Side-chain changes in a nanobody against urease subunit gamma

A site where helices meet an exposed strand poses a mixed chemical problem. The strand edge offers backbone hydrogen bonds, while the helices present nonpolar side chains next to charged and polar ones that are costly to bury without partners. The target here, urease subunit gamma from Ureaplasma parvum serovar 3, offered such a site to a 119-residue nanobody. All structures and binding outcomes were computed, not measured.

Target sequence: MNLSLREVQKLLITVAADVARRRLARGLKLNYSEAVALITDHVMEGARDGKLVADLMQSAREVLRVDQVMEGVDTMVSIIQVEVTFPDGTKLVSVHDPIYK

Starting binder: EVQLVESGGGLVQPGGSLRLSCAASGFILLYYYLSWVRQAPGKGLEWIGRIHNPIIWIYNPSLQSLVTISRDNSKNTLYLQMNSLRAEDTATYYCARDNHGSPGEMDYWGQGTTVTVSS

The predicted pose of the binder on its target:
């Protein structure tokens, strides 16, 4: 397999998000890196599905509640921007306050 | 040895723009979270934003509209582009490396570069 550095980094996000999902299913609270990975994976998969930027900006804010993350993680992730490839091109998706109460 | 060296500060008029640079050495930039932080005279530290891997940025919401963080991996350099500057943006600007296992806690800091916004 011959992957670019960018492709490797995207795969690492996917793996981290899968780990985060398994930990949530066991009732564990996510740390900072797991929370960022899970939100980012939602955006990447939505873009691959051809969803609109505007829809992803909203749906990404519904992925994680404050009670699913360790104390303080919600304030550490106030605005996340993700560069993702849609079927029609590469776009920037900005998600404000992605961890909801 | 880990080093972070900021440059590009100076005097700028309100409404102006400035790009700060942070030259990094002694570590592989891609494997660490890098942050820009500022300190206005007589004030505490204010975190501006953090860059992760090539596709993820995290910003302070009060500053997001003013700033863009980028990097050049070939030069191992982090950038802070600032636009529409105001007097309250006068500060010393630092780049910092987040602790590898504890994002948000900085283990290495640059010396800082001073930006003065004055008419």
């Amino acid at each position: 397999m011959n992957l670019s550095l960018r492709e490797v980094q995207k795969l690492l996000i996917t793996v981290a998000a899968d780990v985060a999902r398994r930990r949530l299913a066991r009732g564990l609270k996510l740390n900072y890196s797991e929370a960022v990975a899970l939100i980012t994976d939602h955006v990447m998969e939505g873009a691959r599905d051809g969803k609109l930027v505007a829809d992803l900006m909203q749906s990404a804010r519904e992925v994680l509640r404050v009670d699913q993350v360790m104390e303080g993680v919600d304030t550490m992730v106030s605005i996340i921007q993700v560069e993702v490839t849609f079927p029609d091109g590469t776009k920037l998706v900005s998600v404000h306050d992605p961890i909801y109460k | 040895e880990v080093q972070l060296v900021e440059s590009g500060g100076g005097l700028v008029q309100p409404g102006g723009s400035l790009r700060l640079s942070c030259a990094a050495s002694g570590f592989i930039l891609l494997y660490y979270y890098l942050s820009w932080v500022r300190q206005a005279p007589g004030k505490g530290l204010e975190w501006i934003g953090r860059i992760h891997n090539p596709i993820i940025w995290i910003y302070n919401p009060s500053l997001q509209s003013l700033v863009t963080i980028s990097r050049d991996n070939s030069k191992n350099t982090l950038y802070l582009q600032m636009n529409s500057l105001r007097a309250e943006d006068t500060a010393t600007y630092y780049c910092a490396r987040d602790n590898h296992g504890s994002p948000g806690e900085m283990d290495y800091w640059g010396q800082g570069t001073t930006v003065t916004v004055s008419s």

Numbering ran sequentially along each chain and followed no antibody scheme. At the start, the binder's CDR2 residues Ile55, Trp57 and Tyr59 paired backbones with target Glu83, Gln81 and Ile79, respectively. Each mutant was built on and compared with the working design, the best binder so far.

With I55F and I58L in CDR2, predicted binding weakened. Binder Phe55 reached target Arg6, Gln9 and Met44 but gave up packing against Ile13 and Glu83, while binder Leu58 added target Tyr32. The binder's Ile56 also left target Ile13, and its Tyr59 lost a hydrogen bond to target Ser78. These losses may have outweighed the new packing.

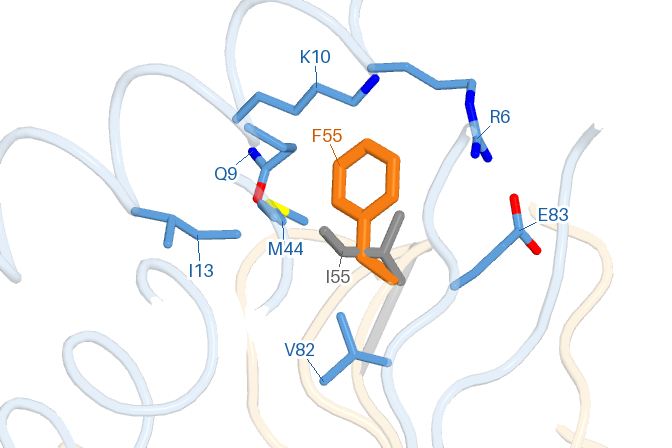
I55F, with the old side chain gray, the new one orange and target residues, including Lys10, Ile13 and Met44, blue. Throughout, dashed lines are the polar contacts of just the one model drawn; the text follows the consensus of the predictions, so the two can differ.

Per the model, R50M and N53M in CDR2 probably impaired recognition of the target. Binder Met53 kept asparagine's contact with target Gln9 and added Leu12 and Ile13. However, binder positions 50 and 52 lost their hydrogen bonds to target Tyr32, as did binder Tyr33 to target Ser33. Extra nonpolar contact apparently could not replace that polar network.

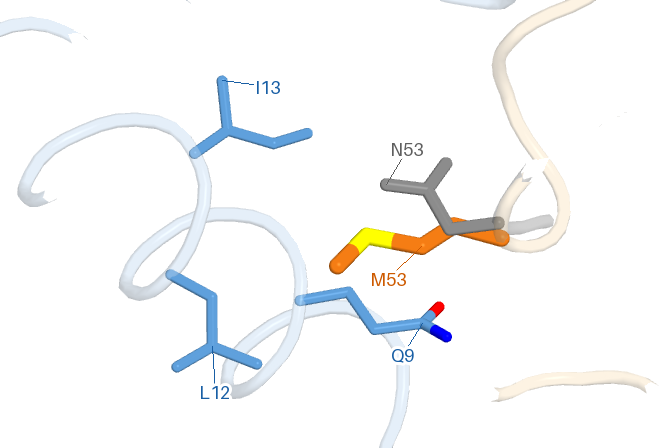
N53M beside target Gln9, Leu12 and Ile13.

Where H52W and N53I were made, predicted affinity slipped. Binder His52 had hydrogen-bonded to target Tyr32, whereas tryptophan lay against Ser33 and Val36 without that bond. Binder Ile53 gained target Leu12 and Ile13, but binder Ile55 and Ile58 each lost some packing, suggesting that the added bulk shifted the loop.

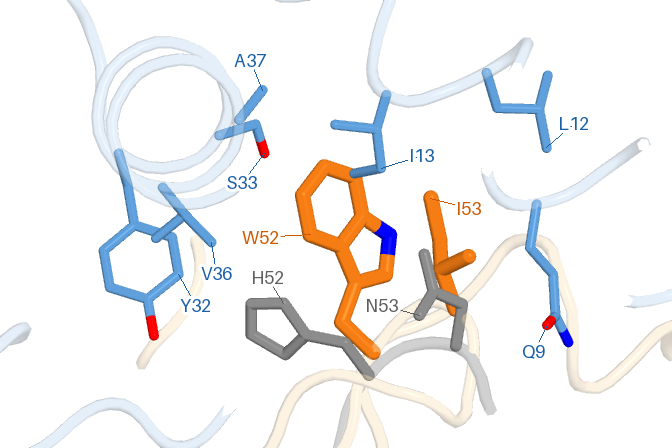
H52W and N53I near target Leu12, Ile13, Tyr32 and Val36.

Carrying I58F and the CDR3 change G104M, the binder was predicted to bind far less readily. Binder Ile58 had rested against target Val77 and Ile80, and binder Gly104 had grazed target Met76. The mutant could not be placed reliably, so crowding by either larger side chain remained a guess.

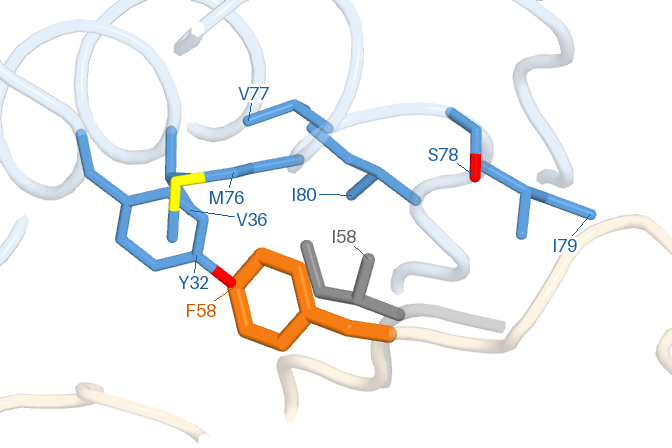
I58F with target Tyr32, Val77 and Ile80.

Applied to the working design, Y33T in CDR1 and W57H in CDR2 disfavored modelled binding. Binder Thr33 lost tyrosine's packing with target Tyr32 and its hydrogen bond to Ser33. Binder His57 kept the backbone bond to target Gln81 but no longer covered Gln81, Glu83 and Leu92. Either smaller side chain could have been responsible.

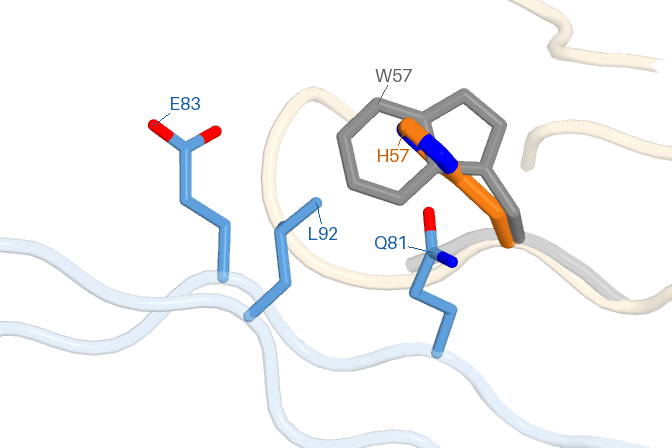
W57H beside target Gln81, Glu83 and Leu92.

Predicted affinity after H52I and I55F stood above that of the working design. Binder Ile52 still leaned on target Tyr32, though without histidine's hydrogen bond. Binder Phe55 added target Arg6 and Gln9, this time retaining Ile13 and Glu83 along with Lys10. The ring plausibly helped by covering more of the helix, including the carbon stems of its polar side chains, although neither change was tested alone. Both were carried forward.

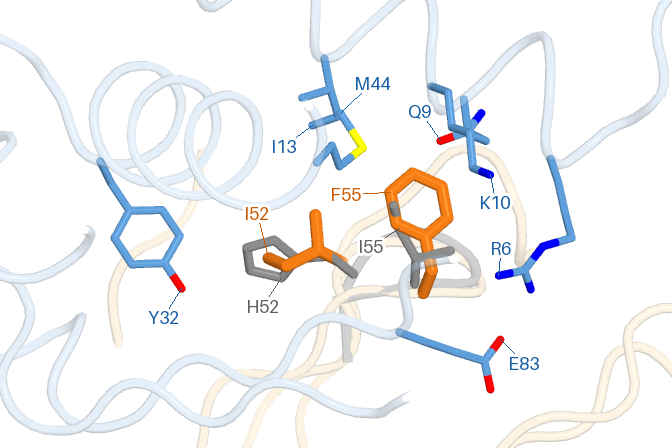
I55F and H52I among target Arg6, Gln9, Ile13 and Tyr32.

With N53T and the CDR3 change P103F, computed binding weakened. Binder Thr53 met target Gln9 more closely than asparagine had, but binder Phe103 found no stable partner where proline had touched target Met76. Binder Ile56 also left target Ile80. The mutant seemed to have traded useful packing for an idle ring.

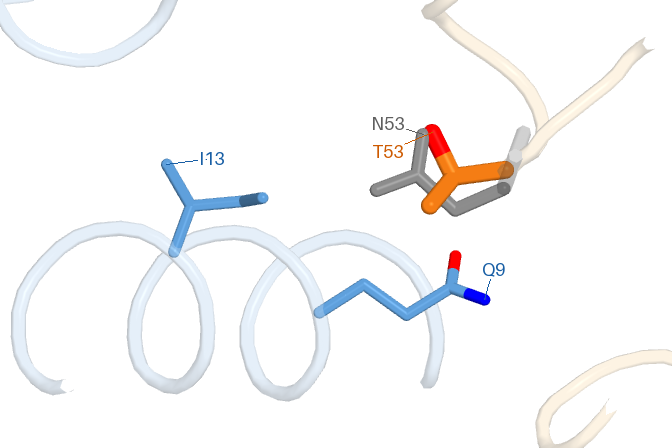
N53T beside target Gln9 and Ile13.

Per the model, L30N in CDR1 and I58V probably left recognition intact. Binder Asn30 touched target Leu5 as leucine had, while the shorter Val58 kept target Ile80 but lost Val77. Gains elsewhere, including a backbone hydrogen bond from binder Pro54 to target Arg6, may have compensated. Neither change was kept.

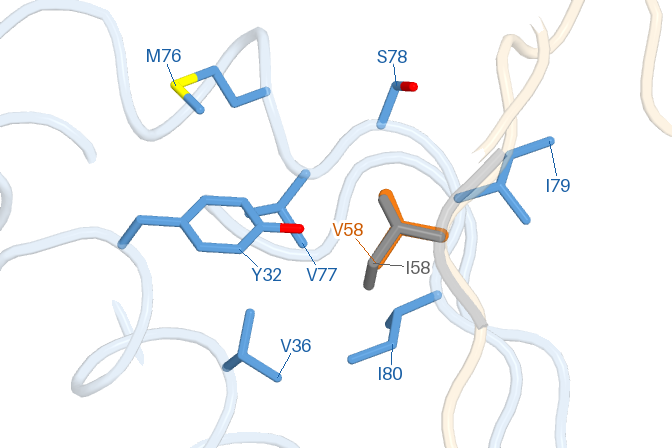
I58V near target Val77 and Ile80.

Where P54D and I58L were made, predicted affinity climbed. Binder Pro54 had only brushed target Arg6 and Gln9, whereas aspartate packed against Gln9 and hydrogen-bonded to it through both backbone and side chain. Binder Leu58 added target Tyr32 and Val36 to Val77 and Ile80. Both changes joined the working design. The binder's Phe55 and Leu58 had fared worse together in the first mutant, so their value appeared to depend on their neighbors.

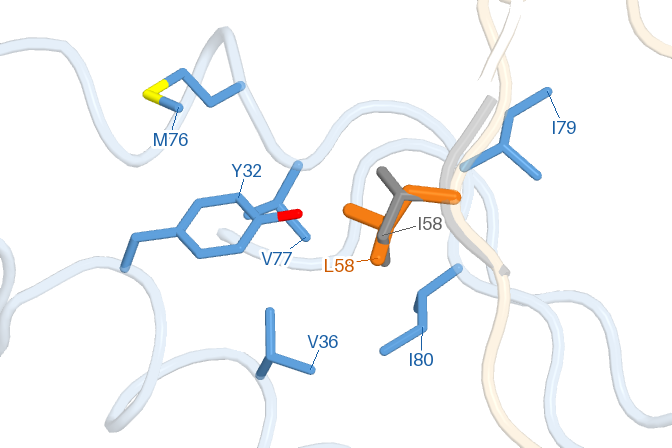
I58L among target Tyr32, Val36, Val77 and Ile80.

Given L30S and W57M, the binder was expected to bind as before. Binder Ser30 largely gave up leucine's contacts with target Leu5 and Gln9. Binder Met57 lost tryptophan's packing but kept the backbone bond to target Gln81. Either those side chains contributed little, or new contacts, such as binder Phe55 with target Glu83, offset them. The working design stayed unchanged.

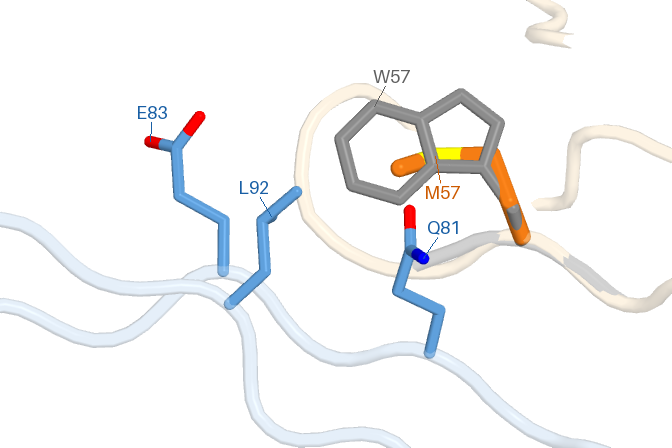
W57M beside target Gln81, Glu83 and Leu92.

Applied to the working design, G104L and E105V in CDR3 disfavored predicted binding. Binder Leu104 settled against target Met76, which glycine had hardly reached, while binder position 105 had no lasting contact before or after. Binder Ile52 lost target Tyr32, but the contacts did not clearly explain the decline.

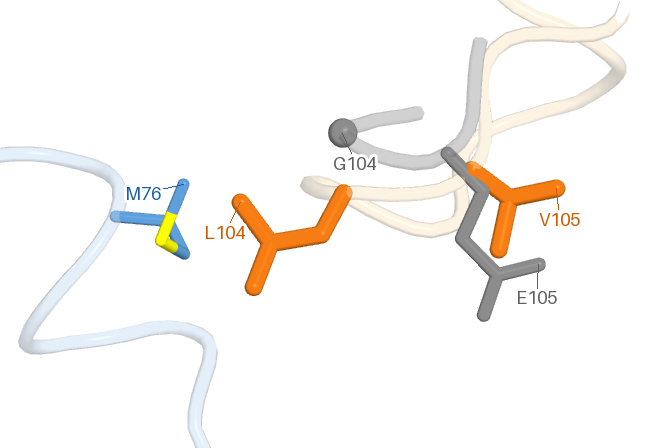
G104L and E105V with target Met76.

Computed affinity after N53G and W57T stood far below that of the working design. Binder Gly53 nearly lost target Gln9, and backbone hydrogen bonding between binder Asp54 and that glutamine disappeared. Binder Thr57 replaced tryptophan's packing with another hydrogen bond to target Gln81. Glycine may have loosened the loop, and even a new salt bridge from binder Asp54 to target Arg6 did not rescue the pair.

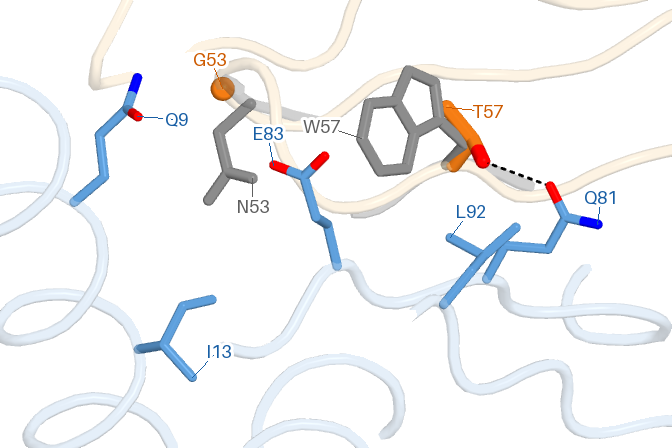
W57T and N53G near target Gln9, Gln81 and Glu83.

With L30S and W57R, predicted binding improved slightly, and both were kept. Binder Ser30 again only skimmed target Leu5, and binder Arg57 retained just the backbone bond to target Gln81. This mutant differed from the earlier L30S and W57M mutant only at position 57, which pointed to arginine. Attraction to nearby target Glu83 was a possible reason, though no salt bridge appeared.

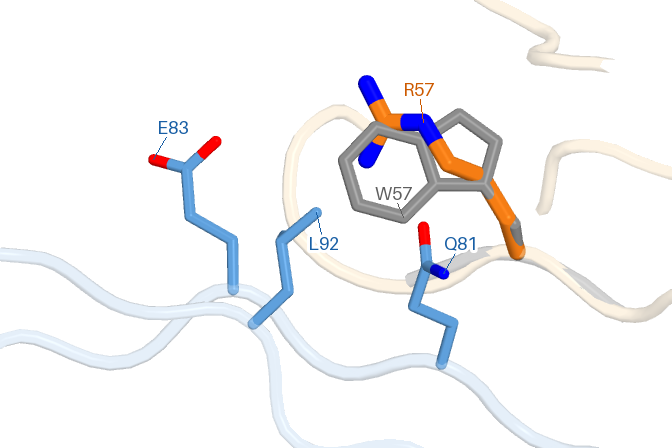
W57R beside target Gln81, Glu83 and Leu92.

Per the model, S102D and G104L in CDR3 probably left recognition intact, and neither was adopted. Binder Asp102, like serine, made no steady contact. Binder Leu104 again reached target Met76, while binder Phe55 lost packing with target Glu83. Covering that methionine once more brought no net benefit.

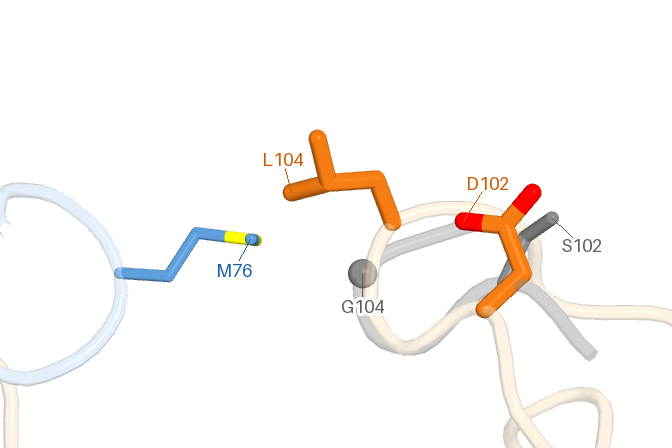
G104L and S102D with target Met76.

Where N53G and the CDR3 change D98Y were made, predicted affinity fell steeply. Binder Gly53 drew back from target Gln9, binder Asp54 lost its side-chain bond to that residue, and binder Tyr33 let go of target Tyr32 and Ser33. A loosened loop again seemed plausible. Binder position 98 had no steady target contact in either form, but could have acted indirectly.

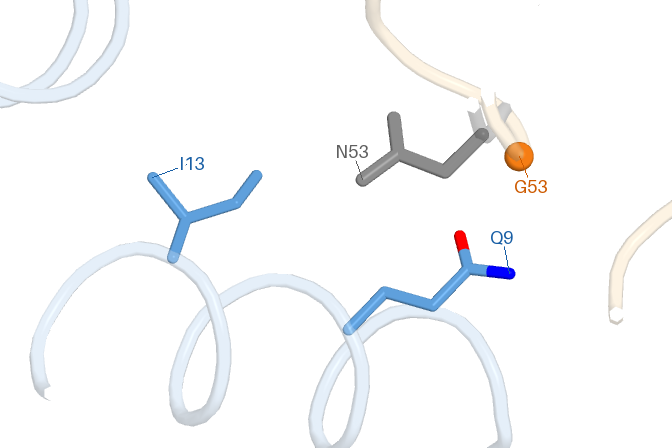
N53G beside target Gln9 and Ile13.

Bearing F55N and P103E, the binder was predicted to bind far less readily. Its Phe55 had spanned target Arg6, Gln9, Lys10, Ile13, Met44 and Glu83, and its Pro103 had rested on target Tyr32. Polar replacements presumably sacrificed that packing, but no dependable complex emerged to check this against.

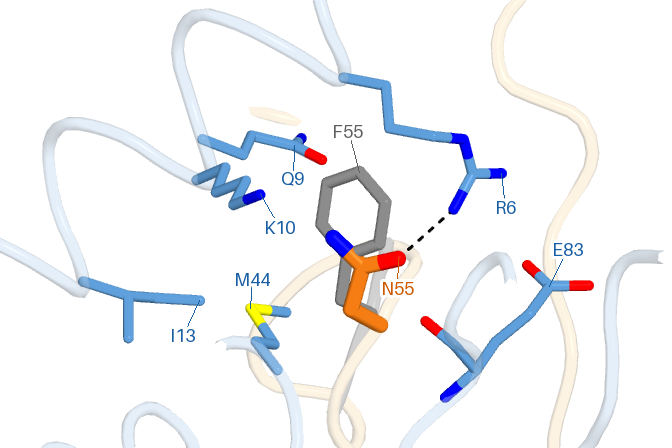
F55N with target Gln9, Lys10, Ile13 and Met44.

Applied to the working design, F55N and I56Y strongly disfavored modelled binding. Binder Ile56 had fitted against target Ile13, Val36 and Thr40, where tyrosine may have been too large. The mutant's placement was uncertain, and removing the neighboring phenylalanine could have been enough by itself.

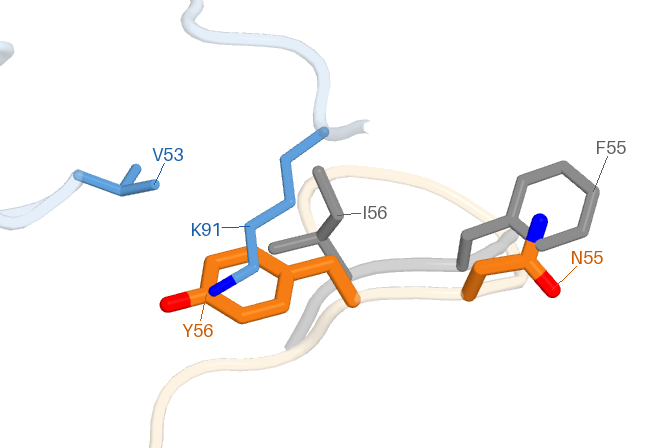
F55N and I56Y with target Val53 and Lys91, the old binder overlaid on the new pose.

Predicted affinity after D54A and R57T stood far below that of the working design. Binder Ala54 touched target Arg6 and kept the backbone bond to Gln9, but lost aspartate's side-chain bond and packing there. Binder Thr57 preserved the backbone pairing with target Gln81. The missing polar bond may have mattered, though this threonine had also featured in an earlier large decline.

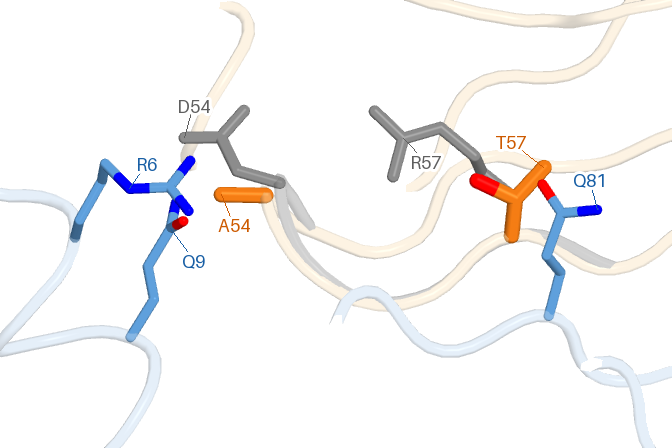
D54A and R57T near target Arg6, Gln9 and Gln81.

With F55L and L58A, computed binding weakened greatly. Binder Leu55 no longer reached target Gln9 or Ile13, and binder Ala58 lost the packing against target Tyr32, Val77 and Ile80. Binder Arg50 also lost its hydrogen bond to target Tyr32. Both replacements were nonpolar, suggesting that size and shape mattered as well.

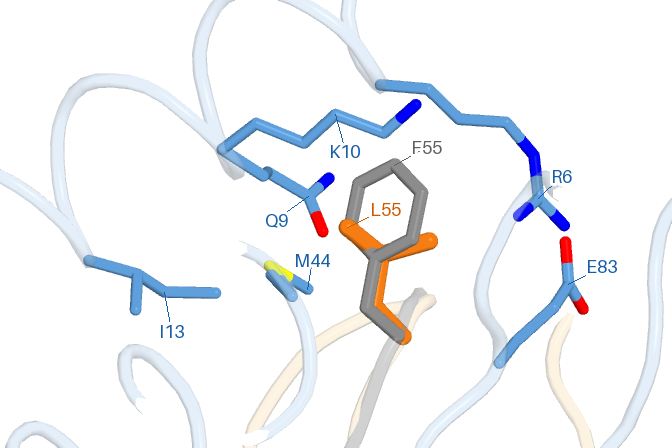
F55L among target Arg6, Gln9, Lys10 and Ile13.

The best design overall came from the L30S and W57R mutant. It carried L30S, H52I, P54D, I55F, W57R and I58L, had a confidently modelled interface, and was predicted to bind far better than the start.

Final binder: EVQLVESGGGLVQPGGSLRLSCAASGFILSYYYLSWVRQAPGKGLEWIGRIINDFIRLYNPSLQSLVTISRDNSKNTLYLQMNSLRAEDTATYYCARDNHGSPGEMDYWGQGTTVTVSS

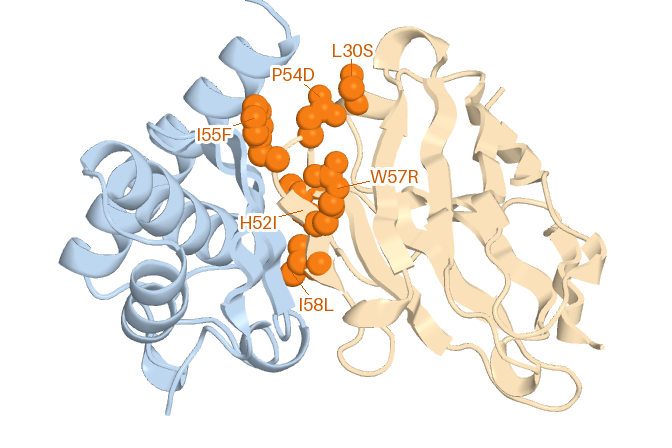
The final complex, with the target pale blue, the binder pale orange and side chains that differ from the start as orange spheres.

Against this target, the predictions favored an interface carried by CDR2, with binder positions 55, 57 and 59 pairing backbones with the target strand. Around that pairing they favored an aromatic ring at 55 across target Gln9, Lys10 and Ile13, isoleucine at 56 toward target Val36, and a medium aliphatic side chain at 58 against target Val77 and Ile80. Isoleucine served at binder position 52, and arginine held a slight edge at 57. The preferred polar partners were binder Asn53 and Asp54 at target Gln9, and binder Tyr33 and Arg50 at target Ser33 and Tyr32.

The predictions argued against binders with glycine at 53, alanine at 54, a smaller or polar residue at 55, tyrosine at 56, threonine at 57, or alanine or phenylalanine at 58, and they gave no reward for added bulk in CDR3. Because changes came in pairs, most of these single-position preferences remained inferences.